The target is thioredoxin from Roseateles: MLITCPHCLTKNRVPDERATQDPVCGQCGQALLSGAVLALDEANFDRVVTGSELPVLVDFWAPWCGPCRSMAPQFELAARQLNGQALFVKVNSDEAQRLSQRYAIRSIPTLIQLRGGQEVQRVSGALQARQIIDWLR

The starting design is a 91-residue minibinder: RRRLRRLRREFRRRFRRRFGERELREFKISFREERLPGRRVRYIIEVEYKPTGIPFGKAIVLNEPDRDDDERIDRFFEDFLDEAERLLRRR

Folding the sequences together gives this model.
Amino acid sequence: MLITCPHCLTKNRVPDERATQDPVCGQCGQALLSGAVLALDEANFDRVVTGSELPVLVDFWAPWCGPCRSMAPQFELAARQLNGQALFVKVNSDEAQRLSQRYAIRSIPTLIQLRGGQEVQRVSGALQARQIIDWLR
Amino acid sequence: RRRLRRLRREFRRRFRRRFGERELREFKISFREERLPGRRVRYIIEVEYKPTGIPFGKAIVLNEPDRDDDERIDRFFEDFLDEAERLLRRR
């Protein structure tokens, strides 16, 4: 599968069977699929999202948002459970106003599933890890 | 602070008008403010629809010297109420 490194933006080919074996970027040596939530911004969002053959889940959040803070550990738990199957990404909607406008974010948190850069579904409100995983299936 | 109380009253009035008194009681609604650099204030509304327990929020940033922001405030309230209505219908 093709995965764009979130750190140096180099495209990497990762064999599907190695996606859970801590693959590293061939250019910069940093982790490609660690099960961590990637904090993206307007500078790297498009290249990472369109450069991934995995589904991408995007958490639009903001620091002032209590429900967003409550969901964050649940999103992280889901990311670890689904490592190698989806990329988990978060975007601070206050700092990424063009992305927030592009996706018409009307409340937060909002979760959006992307495939090949295209939105396939969304849900608003703070979910538990089980709900996030079930929503994806 | 006085502005926060006005916004709270107006939002609850609009909520009640749109959904009714019984629906208003089914929501846990909180209002707060945060001061920002440049004499700005963020006003935050967070709601939870009690039957599902799923919370969400929205905020608006206004300048601290009280200005005529009525149209921005109207849109903010109506957008939020539209979002709440969508969630109510999907329950």

The site is mostly loops, around target Trp64 to Pro67, Arg106 to Pro109, and Val123 to Leu127. The binder's third strand makes backbone hydrogen bonds with target Ile108 and Ala126, its sheet meets target Trp64, and its third helix lies near target Arg106 and Ser107.

All structures and outcomes here are computed, not measured: each effect reflects how a structure prediction model scores the interface. Each step mutates the incumbent, the best design so far.

## Step 1: Position 59

Mutating alanine 59 to leucine makes the modelled interface deteriorate sharply. Ala59, on the binder's third strand, rests against target Trp64. The variant cannot be placed with confidence, so its contacts are unknown, but leucine may need more room than the tryptophan leaves. Alanine stays.

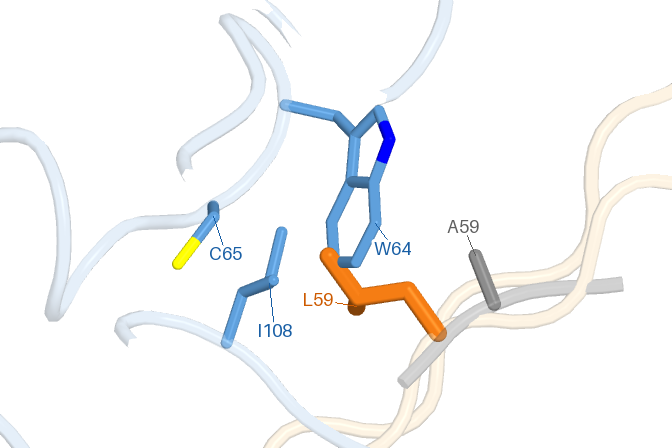
Alanine 59 to leucine, overlaid on the incumbent's pose, with the old side chain gray, the new one orange, and target Trp64, Cys65 and Ile108 blue. These views use one predicted model apiece and draw its polar contacts as dashes; the discussion ignores those that don't recur across predictions.

## Step 2: Position 54

Isoleucine 54 to valine scores below the incumbent and is dropped. Either side chain reaches target Gly125 from the third strand. Glycine leaves its backbone exposed, and the longer isoleucine may cover it better.

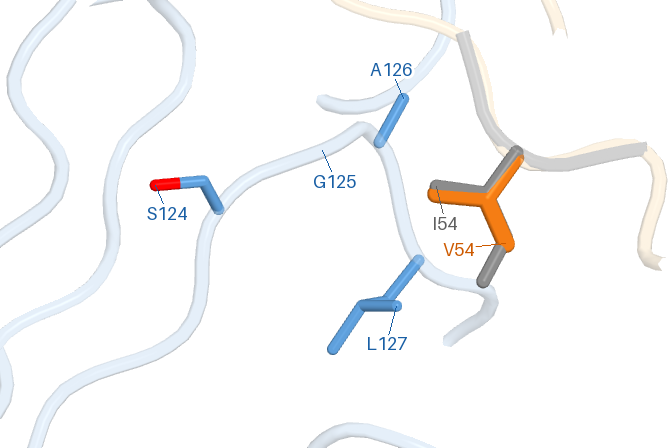
Isoleucine 54 to valine, with target Ser124, Gly125, Ala126 and Leu127.

## Step 3: Position 26

Glutamate 26 to leucine is predicted to be harmless, but brings no gain and is not kept. This second-helix position has no consistent target contact in either form. Elsewhere, binder Asp79 comes against target Arg106, while binder Glu83 loses its hydrogen bond to target Ser107.

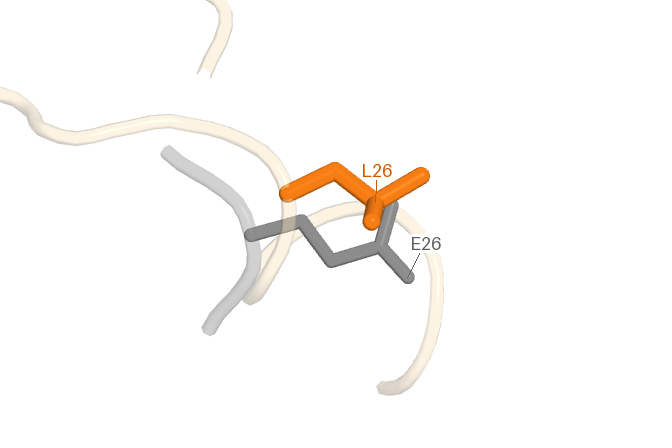
Glutamate 26 to leucine, with no target residue near enough to draw.

## Step 4: Position 82

Aspartate 82 to glutamate scores about level with the incumbent, which stands. From the third helix, the longer side chain forms a salt bridge with target Arg106, where aspartate had no lasting contact. Binder Lys58 also meets target Ser107, but binder Glu83 loses its packing there and its hydrogen bond to target Ser124. Gains and losses may cancel.

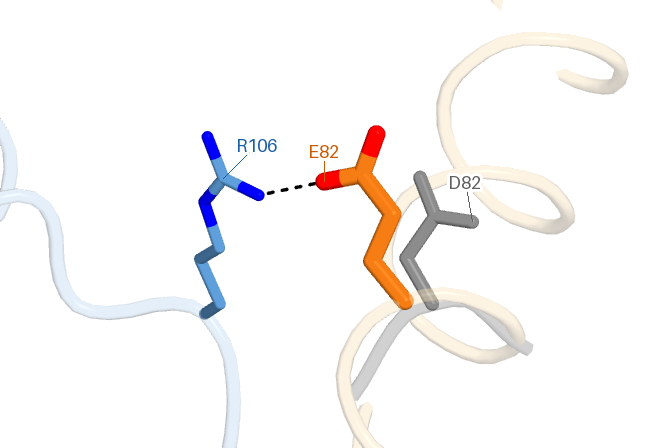
Aspartate 82 to glutamate, beside target Arg106.

## Step 5: Position 55

With proline 55 to alanine, the modelled interface improves, and the variant becomes the incumbent. This third-strand residue still touches target Pro67 and keeps its backbone hydrogen bond with target Ala126, though it no longer packs against the latter. The contacts alone do not explain the gain. Proline restricts the backbone and lacks an amide hydrogen, so alanine may suit the strand better.

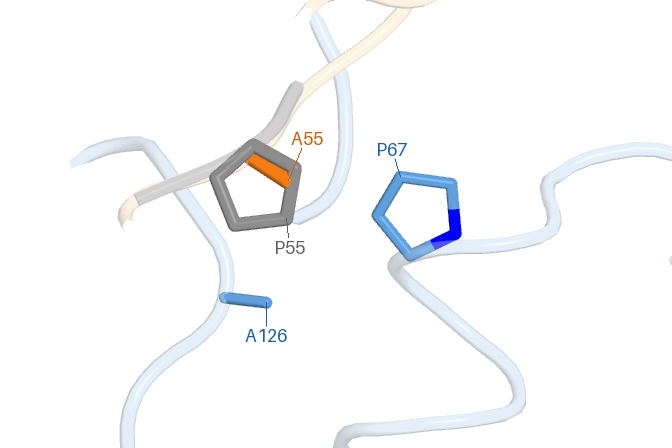
Proline 55 to alanine, with target Pro67 and Ala126.

## Step 6: Position 59

Alanine 59 to isoleucine scores far below the incumbent and is discarded. Contact with target Trp64 persists, while binder Lys58 gains packing against target Arg106 and Ser107, and binder Glu83 loses its packing against that serine. Since leucine also fares badly, the likely problem is bulk beside the tryptophan.

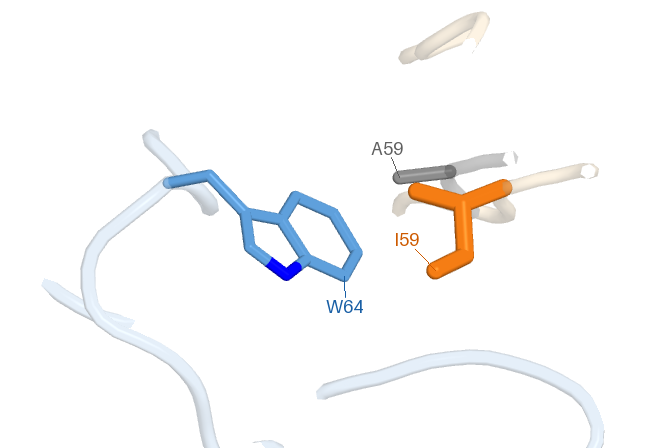
Alanine 59 to isoleucine, beside target Trp64.

## Step 7: Position 44

Isoleucine 44 to phenylalanine is predicted to be very harmful, so isoleucine stays. Both touch target Trp64 from the second strand, but with phenylalanine present, binder Arg42 loses its contact with that tryptophan and its salt bridge to target Asp94. The ring plausibly pushes its strand neighbour aside.

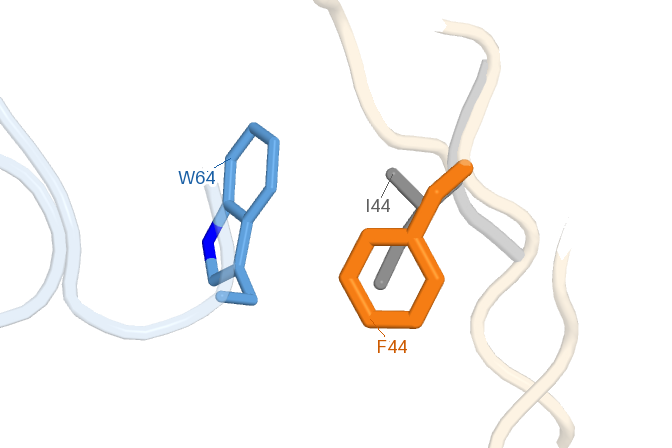
Isoleucine 44 to phenylalanine, beside target Trp64.

## Step 8: Position 42

Changing arginine 42 to leucine makes the modelled interface deteriorate, and the incumbent stands. Leucine preserves this second-strand contact with target Trp64 but cannot form the salt bridge to target Asp94. Arginine probably does double duty, offering a long flank to the ring and a positive tip to the acid.

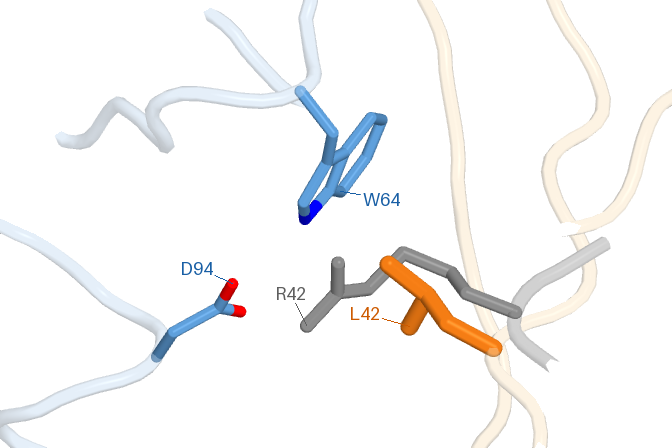
Arginine 42 to leucine, with target Trp64 and Asp94.

## Step 9: Position 34

Glutamate 34 to aspartate leaves the modelled interface essentially unchanged and is not adopted. Both acids only graze target Trp64 from the first strand, so shortening the side chain seems to give up little.

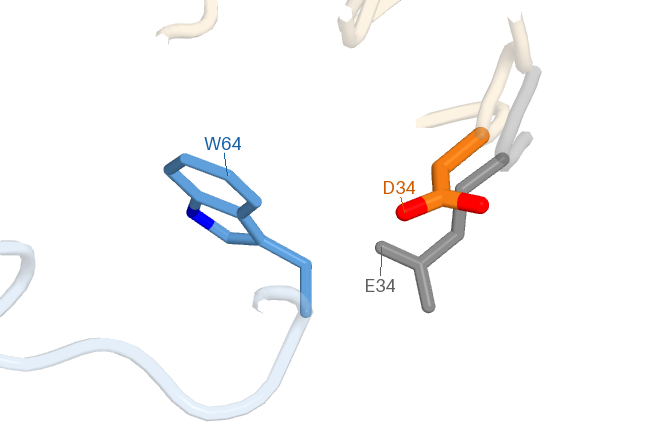
Glutamate 34 to aspartate, near target Trp64.

## Step 10: Position 90

Arginine 90 to tryptophan is predicted to be harmless, with no advantage to carry forward. Near the end of the third helix, neither residue engages the target consistently in this design. A large aromatic ring does not necessarily find a partner.

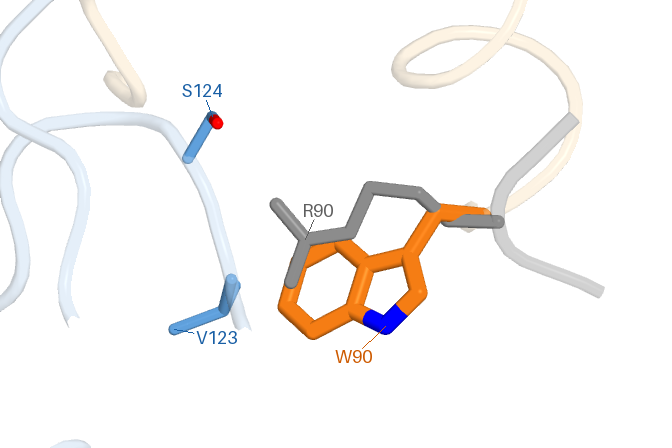
Arginine 90 to tryptophan, near target Val123 and Ser124.

## Step 11: Position 58

Lysine 58 to alanine scores above the incumbent and replaces it. The third-strand lysine donates a hydrogen bond to the backbone of target Arg106, whereas alanine only brushes target Trp64, Arg106 and Ser107. Meanwhile, binder Asp79 settles against target Arg106. Removing a long, positive side chain may ease that arginine's approach to the binder's acidic residues, outweighing the lost bond.

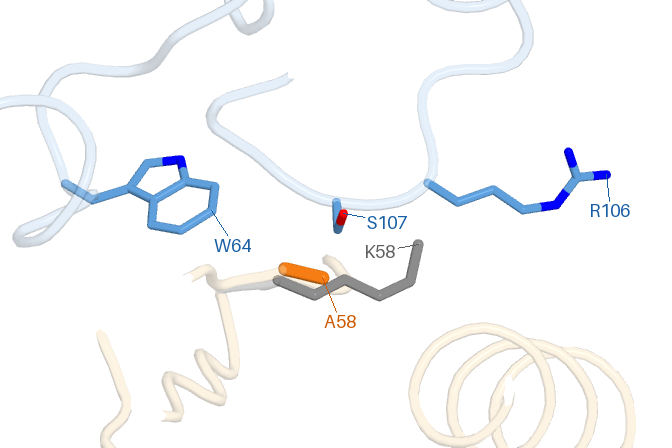
Lysine 58 to alanine, with target Trp64, Arg106 and Ser107.

## Step 12: Position 44

Isoleucine 44 to leucine is predicted to be harmful and is set aside. Both isomers lie against target Trp64, so the contacts offer no explanation. Together with the phenylalanine result, this suggests a preference for isoleucine's shape, whose branch next to the backbone also favors strands.

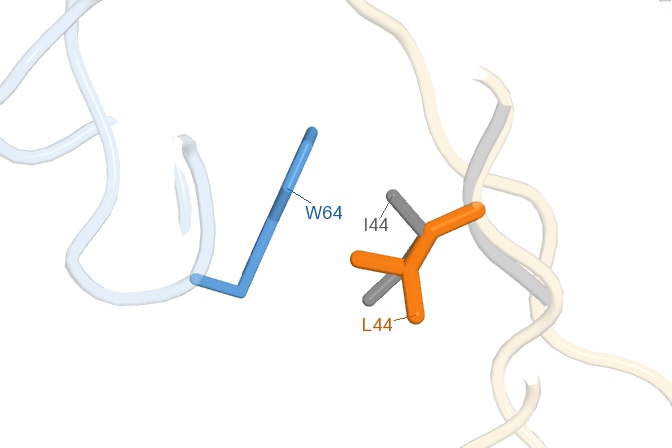
Isoleucine 44 to leucine, beside target Trp64.

## Step 13: Position 56

Phenylalanine 56 to leucine is predicted to be helpful, giving a new incumbent. From the third strand, phenylalanine contacts target Ser107, while leucine also reaches target Ser124 and Gly125. The third helix gains too: binder Phe80 meets target Ser107, binder Asp82 forms a salt bridge with target Arg106, and binder Glu83 leans against that arginine. The smaller side chain may let strand and helix settle closer to the target.

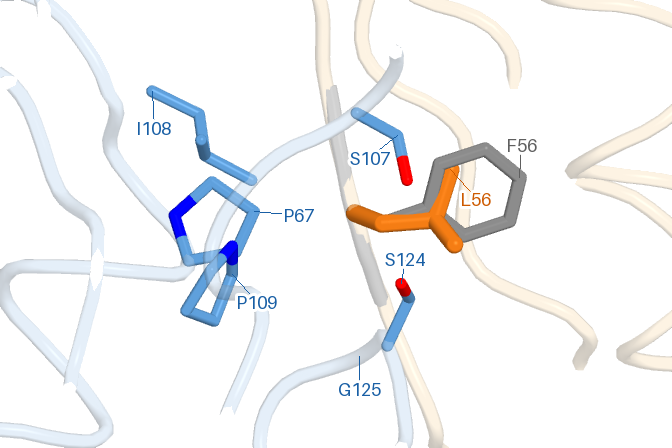
Phenylalanine 56 to leucine, with target Pro67, Ser107, Ile108, Pro109, Ser124 and Gly125.

## Step 14: Position 1

Arginine 1 to glycine scores much like the incumbent and is not kept. Neither residue holds a target contact from the binder's terminal loop, which fits the neutral result.

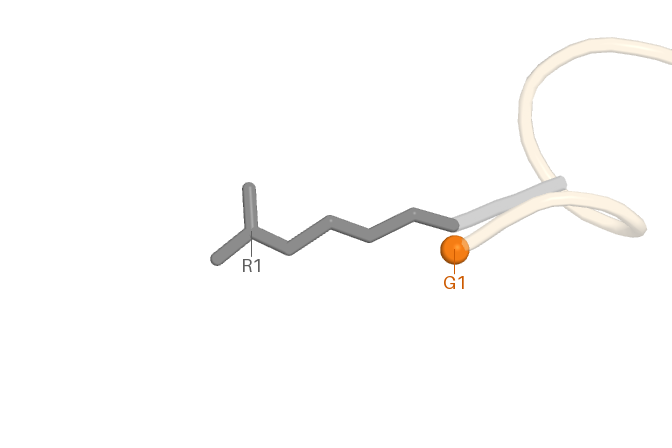
Arginine 1 to glycine, with no target residue within drawing distance.

## Step 15: Position 86

After mutating arginine 86 to aspartate, the modelled interface holds about level, so arginine stays. The mutation removes a third-helix positive charge close to target Arg106, but aspartate finds no stable partner. The apparent repulsion may cost little.

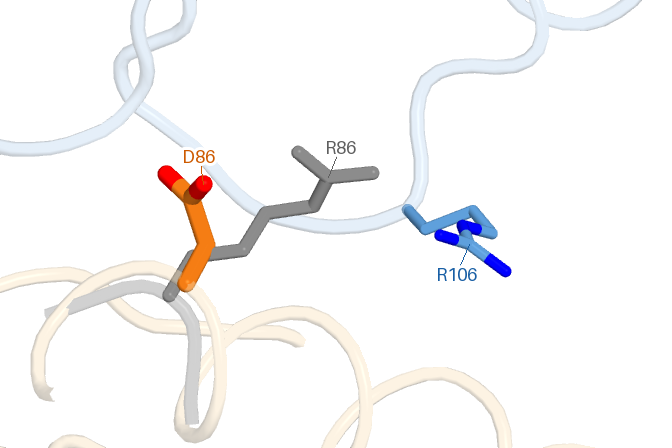
Arginine 86 to aspartate, near target Arg106.

## Step 16: Position 90

Arginine 90 to phenylalanine scores on a par with the incumbent, which stands. By now, binder Arg90 has a hydrogen bond to the backbone of target Ser124. Phenylalanine trades it for nonpolar contact with target Val123 and Leu127, and binder Asp79 gains a backbone hydrogen bond to target Arg106. The exchange appears roughly even.

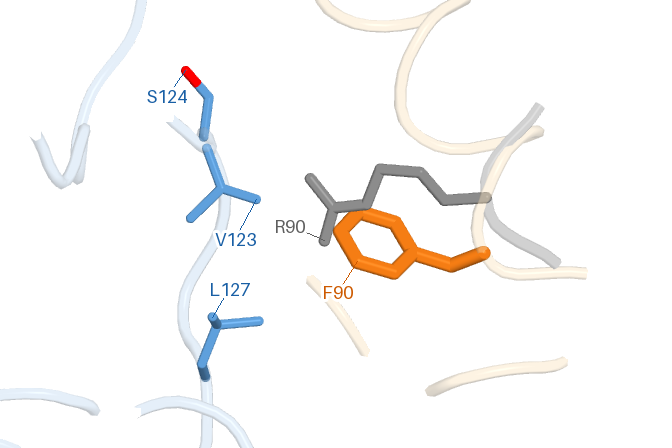
Arginine 90 to phenylalanine, with target Val123, Ser124 and Leu127.

## Step 17: Position 83

Glutamate 83 to aspartate is predicted to be harmless but no better, and is not adopted. The shorter third-helix acid keeps its salt bridge to target Arg106 and its contacts with target Ser107, but loses its packing against that arginine and its hydrogen bond to target Ser124. Binder Asp82 also loses its salt bridge. New contacts from binder Leu56, Ala58 and Arg90, to target Ile108, Ser107 and Val123 respectively, may compensate.

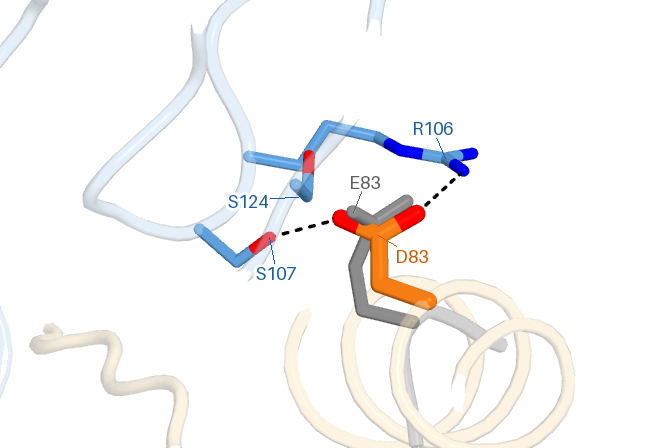
Glutamate 83 to aspartate, with target Arg106, Ser107 and Ser124.

## What the predictions favor

The best design carries proline 55 to alanine, lysine 58 to alanine and phenylalanine 56 to leucine. It scores far above the start, and its interface is predicted with confidence.

Its sequence is: RRRLRRLRREFRRRFRRRFGERELREFKISFREERLPGRRVRYIIEVEYKPTGIALGAAIVLNEPDRDDDERIDRFFEDFLDEAERLLRRR

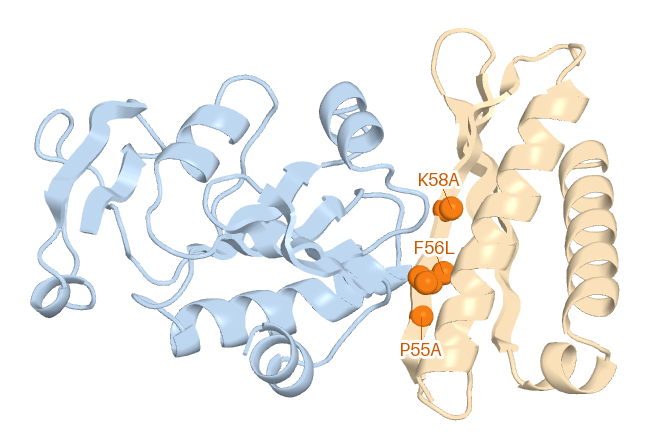
The final complex, with the target pale blue, the binder pale orange, and side chains that differ from the start as orange spheres.

The predictions favor a binder strand that pairs with the target backbone, with binder Ala55 bonded to target Ala126 and binder Gly57 to target Ile108. Along it, they prefer isoleucine over valine at 54, alanine over proline at 55, leucine over phenylalanine at 56, and alanine over lysine at 58.

Around target Trp64, they favor a small residue at binder position 59, isoleucine at 44, and an arginine at 42 that also reaches target Asp94. Binder Arg32 and Glu46 supply hydrogen bonds to the target backbone nearby, though neither is tested by mutation. On the third helix, binder Asp79, Asp82 and Glu83 offer negative charge to target Arg106, and either acid is tolerated where tried, at 82 and 83.

The predictions argue against shortening binder Ile54, replacing binder Arg42 or Ile44 with leucine, and above all adding bulk at binder positions 44 and 59, next to target Trp64.